# Fitting a nanobody to a HIRAN domain

The site on this HIRAN domain-containing protein from Alphaproteobacteria poses a problem of mixed chemistry. Aromatic rings and small nonpolar residues lie among acidic and basic side chains, mostly in loops. A nanobody has to cover the greasy parts without stranding a charge or burying an unpaired polar group. All structures and binding outcomes here were computed, and none was measured.

Target: MLPQGPAPIKRRGLLAGLAGLAGGLIAPRATQAAAAPSAPILLLESQVAGTAYYDAGKLLKGLSPGQRLTLRRQPDNRHDGLAIEVLVPDAGKLGYVPRIHNQPLARLMDAGKVLHAEVLALTPQEWEKVRIQVWMAG

Starting nanobody: QVQLQESGGGLVQAGGSLRLSCAGSGRSLSDYAMAWFRQAPGKEREFVSSISDTGKYIVYRDSVKGRFTIARDNAANAVYLQMNSLKPEDTAVYYCAAKLPLSTEKYWGQGTQVTVSS

Structure prediction before any mutation:
Amino acid sequence: MLPQGPAPIKRRGLLAGLAGLAGGLIAPRATQAAAAPSAPILLLESQVAGTAYYDAGKLLKGLSPGQRLTLRRQPDNRHDGLAIEVLVPDAGKLGYVPRIHNQPLARLMDAGKVLHAEVLALTPQEWEKVRIQVWMAG
Amino acid sequence: QVQLQESGGGLVQAGGSLRLSCAGSGRSLSDYAMAWFRQAPGKEREFVSSISDTGKYIVYRDSVKGRFTIARDNAANAVYLQMNSLKPEDTAVYYCAAKLPLSTEKYWGQGTQVTVSS
């Protein structure tokens, strides 16, 4: 089963409390640190742009919240060199990360970072039919 | 900046037909995906139909499938909505909208009233 998308990052509110200083307080980090570096980092929650380009009826009927999607850079897109396609694995193209949001994500992907995406919600009564979230490993 | 103006609304009896037009100016509509929305009194604006910038992909709201047809004519810089078999529940102000393919920002027309009487 693929890793789940990001959950709200719990703040480690240290009450600066000196507690810190007992030294032993820091030792337990080893067990929790493994989890902290692996905690996902939420990068974007957004509608998918351009869903009118695709057979929305068939793709939408096969989607559910939590389903994994694939992001693919499309640097040769004639409208936007920062374009990022949103794909349903083995089924087809859903649309794009909206242009207003795509630059930081495109730069991360071009630098070799793997970005993950999944369906956040389906909105069949709207023009943009799908909302997604995008994250990377911590 | 693209500007949109709807026309073709009016009063029609149930079972009748109307053809709405959406004329673009300021920019060519050929670069835009286009849609029709409608808003009945006391309700939120709702999606009716869309057509991609190339015309290849068309979507209809389920309640209008088989009765409404969206089309575009890039030479006339216009988009149309042919509405057949009209019902009283189709009564609304109809709006034309445009957006660029990789965007979610929409540009709206002023609307045209469609009233379907029984």

Numbering is sequential along each chain, with no antibody scheme applied. In the starting model, the nanobody's F37 and F47 (framework), A35 (CDR1) and S50 (CDR2) gathered around target W127. Other CDR2 residues lay against target Y53, while CDR3 reached target Y96, R99 and E128. Each mutant was built on and compared with the reference, meaning the best design up to that point.

## 1. S52→T/D53→E

These CDR2 mutations left predicted affinity about unchanged. Both positions still leaned on target Y53, and the longer glutamate added a hydrogen bond to it. An exposed hydrogen bond often gains little over bonding to water, which may explain the tie. The starting design remained the reference.

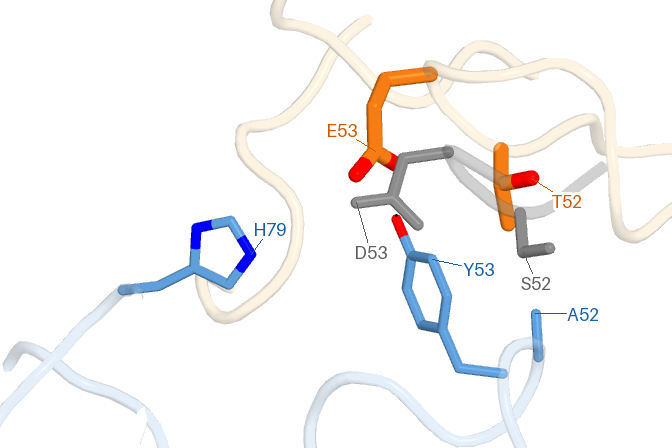
S52→T/D53→E beside target A52, Y53 and H79, with old side chains gray, new ones orange and target residues blue. In every panel, a dashed line is a polar contact in that particular model; the text goes by what most predictions agree on, which may be fewer bonds.

## 2. M34→F

With M34→F in CDR1, the nanobody was predicted to bind about as before. Either side chain only grazed target W127. Elsewhere, binder F47 gained a backbone hydrogen bond with target Q125 and contact with K129, while binder L102 lost target D80. The mutation was not kept.

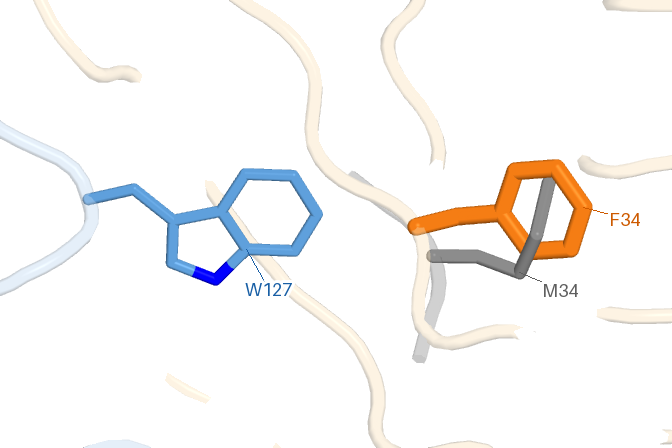
M34→F near target W127.

## 3. A33→F/M34→I/L102→F

This mutant was predicted to bind more weakly and was dropped. In CDR1, F33 reached target G50, Y53 and W127, while position 34 stayed peripheral. In CDR3, F102 traded target D80 for H79, and binder P101 came off target Y53. The added rings may have displaced the loop, though neither was tested alone.

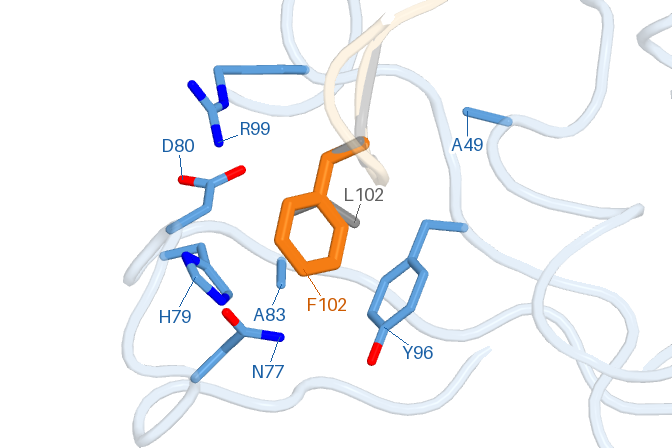
L102→F among target H79, D80, Y96 and R99.

## 4. Y57→N

Shrinking this CDR2 residue made no clear difference to expected affinity, so the reference stood. Tyrosine had rested on target Y53 and Y54, whereas asparagine kept only Y53. The contact with Y54 apparently contributed little in this background.

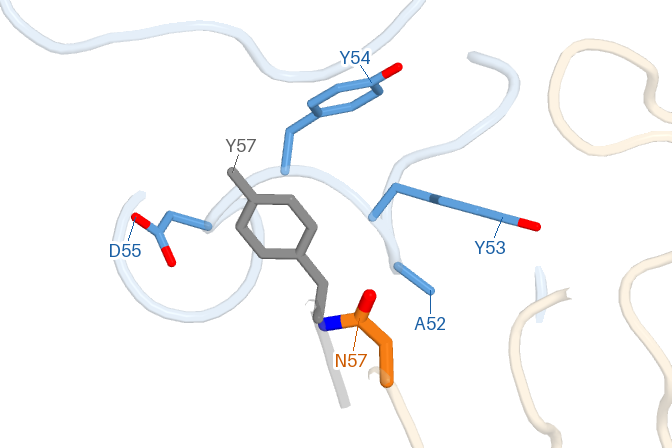
Y57→N next to target Y53 and Y54.

## 5. T54→N/T104→D

This pair was expected to reduce affinity and was discarded. Position 54 in CDR2 had no stable contact before or after. In CDR3, T104 had nestled against target A49, P98 and E128. Aspartate kept only P98 and put a negative charge near E128, making repulsion and poorer nonpolar packing the likely causes.

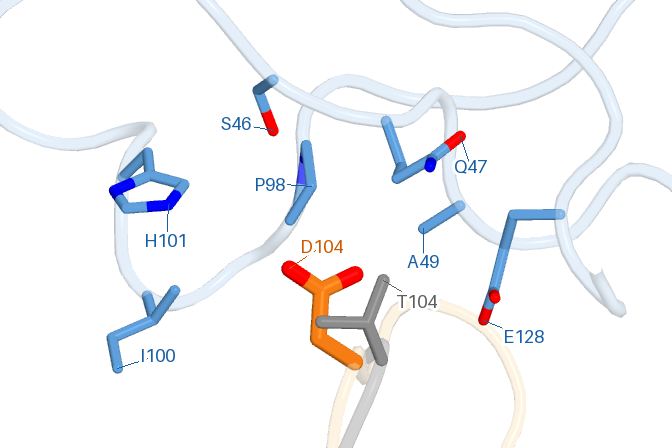
T104→D near target A49, P98 and E128.

## 6. A35→I/Y57→H/T104→S

The triple mutant was predicted to bind far more weakly and was not retained. No reliable bound arrangement emerged, so only the old contacts offer clues. Binder A35 had sat against target W127, where isoleucine might not fit, and serine removed a methyl group from the site by target A49 and P98. Histidine also replaced the ring lying on target Y53 and Y54.

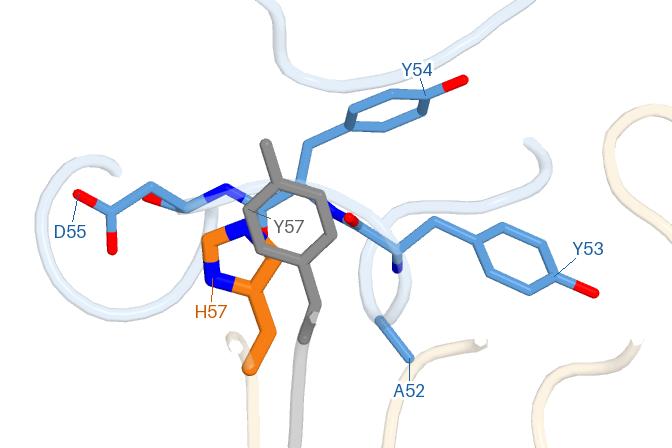
Y57→H, shown with target Y53 and Y54.

## 7. M34→W/S52→M/D53→K

These mutations were expected to reduce affinity sharply and were rejected. W34 merely brushed target W127, and M52 added target A52 to its Y53 contact. K53 left target Y53 and only skimmed H79. Meanwhile, binder P101 lost target Y53, and binder T104 lost target A49 and E128. Bulk or charge reversal in CDR2 may have unsettled CDR3.

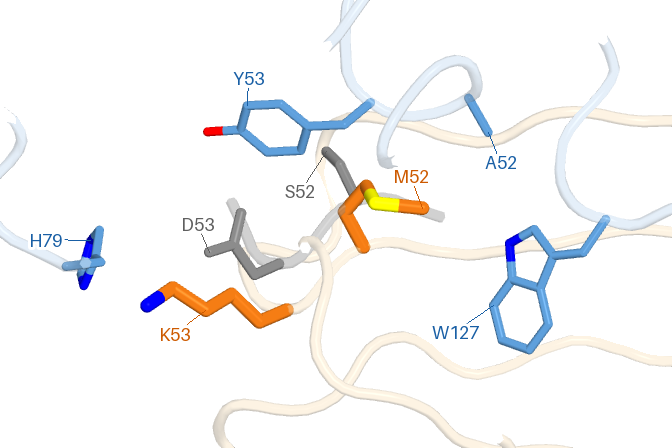
S52→M/D53→K near target A52, Y53, H79 and W127.

## 8. S50→K/S52→G

This CDR2 mutant was predicted to bind much more weakly, leaving the reference in place. The complex could not be modelled with confidence. The two serines had touched target W127 and Y53, respectively. A long, charged lysine may have crowded the tryptophan, while glycine removed the side chain facing the tyrosine.

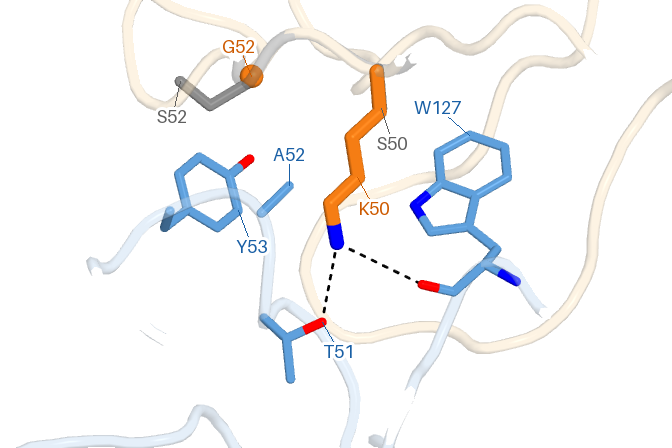
S50→K/S52→G, shown with target Y53 and W127.

## 9. M34→L/P101→I/L102→G

This combination was expected to reduce affinity greatly and was set aside. It yielded no dependable binding geometry. Position 34 had been marginal, but binder P101 had lain on target Y53, and binder L102 on target D80, Y96 and R99. Losing both the proline's stiffness and the leucine's nonpolar surface plausibly undid the CDR3 tip.

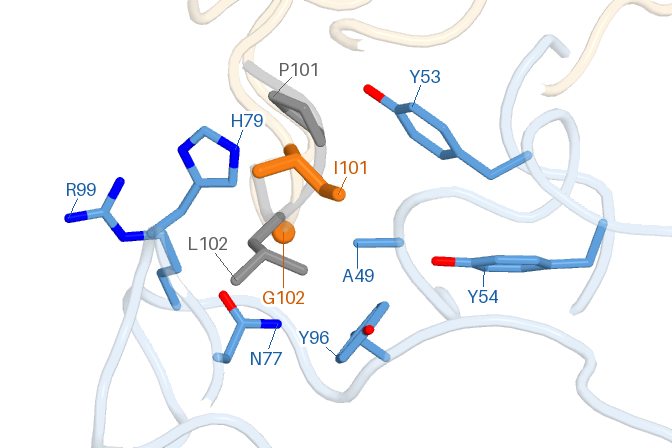
P101→I/L102→G, shown with target Y53, Y96 and R99.

## 10. L102→M/T104→I

The CDR3 double mutant was predicted to bind more tightly and became the reference. Methionine kept leucine's contacts, including the backbone hydrogen bond with target R99, and also reached target N77 and A83. Isoleucine preserved threonine's contacts and added target I100. It is β-branched like threonine but lacks the hydroxyl, which should suit the patch formed by target A49, P98 and I100. Either mutation could have supplied the gain.

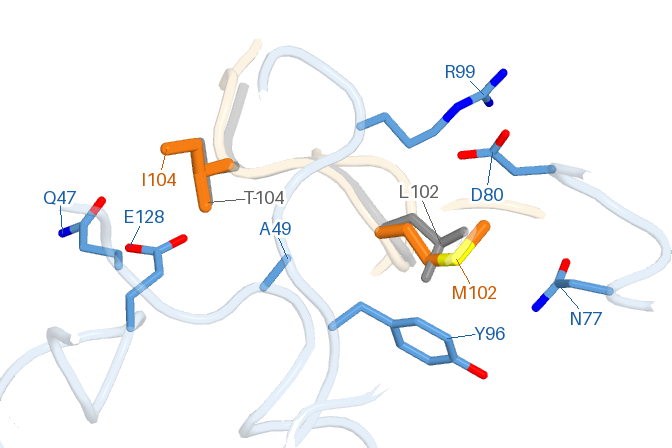
L102→M/T104→I among target A49, N77, D80, Y96, R99 and E128.

## 11. A98→T

This mutation at the base of CDR3 was expected to enhance affinity and was carried forward. Both residues hardly met target W127, so direct contact does not explain it. Binder A33 gained target A52, binder K99 formed a backbone hydrogen bond to target Y53, and binder M102 stopped packing against target R99. Threonine may have acted by repositioning the loops.

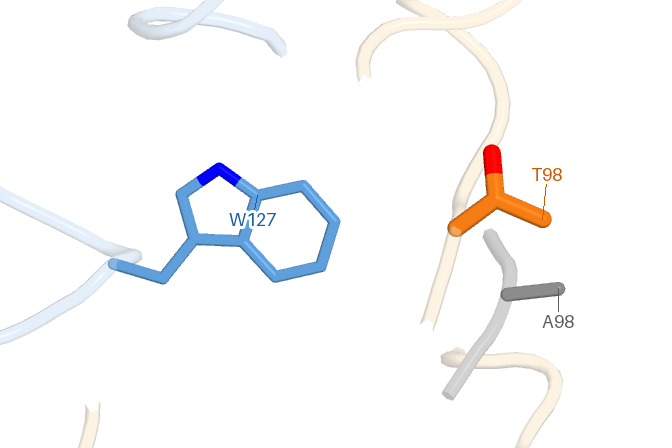
A98→T near target W127.

## 12. K99→G/L100→G/M102→L

This CDR3 mutant was predicted to bind more tightly and took over as the reference. G99 kept the backbone hydrogen bond to target Y53 but gave up lysine's contact with W127 and salt bridge to E128. Position 100 remained on the fringe of target Y53. The restored leucine held target D80, A83 and Y96, without the H79 contact that methionine had by then.

The contacts do not explain the gain well. Glycines may have let the loop settle more comfortably, and binder K106 still paired with target E128.

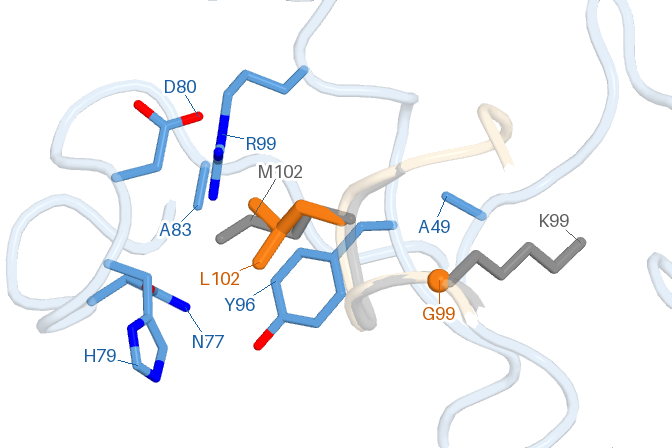
K99→G/M102→L, shown with target D80, A83, Y96 and R99.

## 13. M34→H/Y57→V/L102→W

These mutations were expected to reduce affinity substantially and were not adopted. H34 made only glancing contact with target Y53, while V57 kept target Y54 but lost Y53 and D55. W102 gave up target D80 and A83 and picked up H79. The resemblance to F102 suggests that rings fit poorly here, although the other mutations may share the blame.

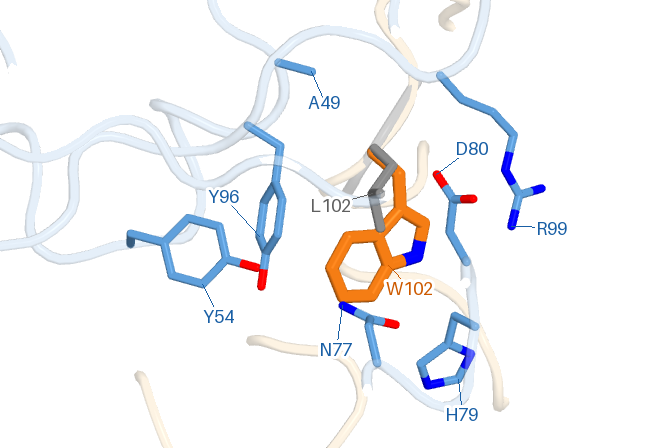
L102→W among target H79, D80, Y96 and R99.

## 14. P101→I/S103→G

This CDR3 pair was predicted to bind far more weakly, and the reference was kept. Isoleucine spread across target Y53, Y54, H79 and Y96 but lacked proline's backbone hydrogen bond with target G50. Position 103 touched the target only lightly in either form. Binder I104 lost target A49, P98 and I100, suggesting that a loosened loop had pulled it off that patch.

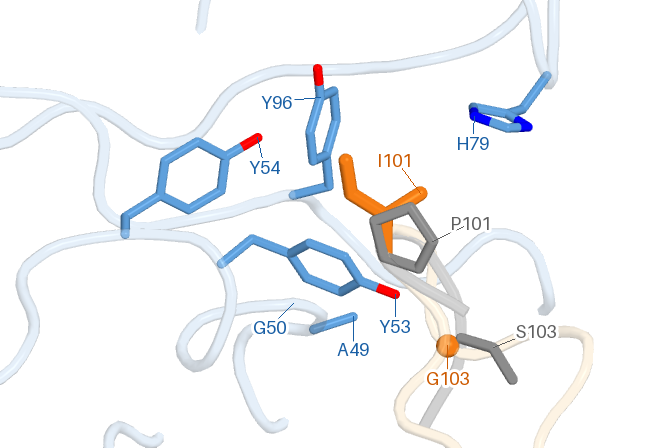
P101→I/S103→G near target G50, Y53, Y54, H79 and Y96.

## 15. P101→I/I104→M/K106→T

This CDR3 set was expected to reduce affinity markedly and was abandoned. I101 kept the bond with target G50 this time, and M104 exchanged target I100 for Q47. T106 lost the salt bridge to target E128 and most of the contact with W127. Binder F47 also came away from target E126 and W127. With K99 already gone, removing K106 may have been especially costly.

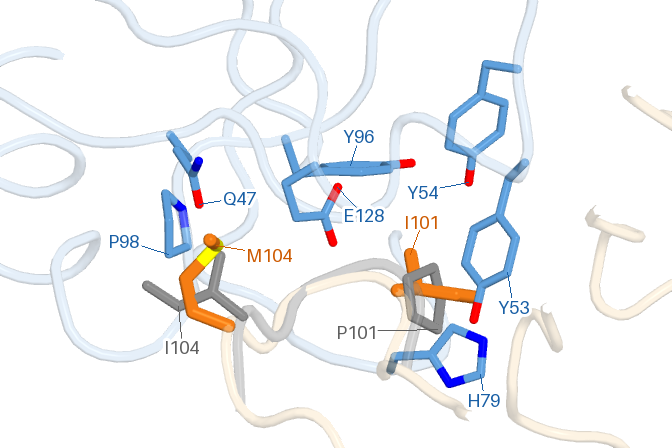
P101→I/I104→M among target Q47, Y53, Y96, P98 and E128.

## 16. Y57→F

Removing the hydroxyl left predicted affinity essentially level, and tyrosine was retained. Phenylalanine covered the same target residues, Y53, Y54 and D55, although binder P101 lost its hydrogen bond with target G50. The hydroxyl seemed dispensable.

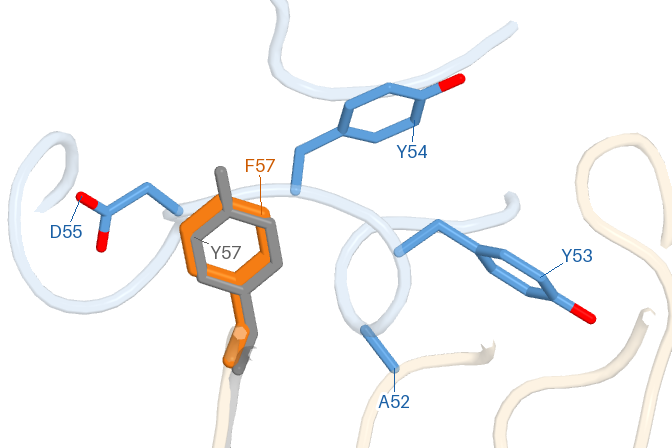
Y57→F beside target Y53, Y54 and D55.

## What the predictions favor

The best design was mutant 12, which differed from the start by A98→T/K99→G/L100→G/T104→I. It was predicted to bind far more tightly than the starting nanobody, with a confidently modelled interface.

Final nanobody: QVQLQESGGGLVQAGGSLRLSCAGSGRSLSDYAMAWFRQAPGKEREFVSSISDTGKYIVYRDSVKGRFTIARDNAANAVYLQMNSLKPEDTAVYYCATGGPLSIEKYWGQGTQVTVSS

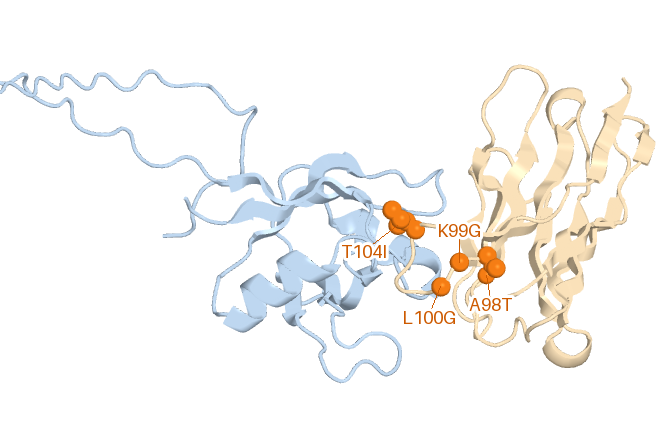
The whole final complex, with the target pale blue, the binder pale orange and side chains that differ from the start as orange spheres.

The predictions favor enclosing target W127 with a small A35 and aromatic F37 and F47, alongside K106, which also pairs with target E128. On the other side, binder A33, D53, Y57 and P101 cover target Y53, with position 57 tolerating asparagine or phenylalanine. Framework R61 and D62 add hydrogen bonds to target Q125.

In CDR3, the models favor threonine at 98, glycines at 99 and 100, and proline at 101. Position 102 suits leucine or methionine against target D80, A83 and Y96, with its backbone bonded to target R99. Position 104 suits a branched, nonpolar side chain against target A49, P98 and I100.

They argue against an acid at 104, rings or glycine at 102, isoleucine at 101, bulk at 35 or 50, and losing K106. Each warning comes from mutants carrying several mutations, so it remains an inference about that position.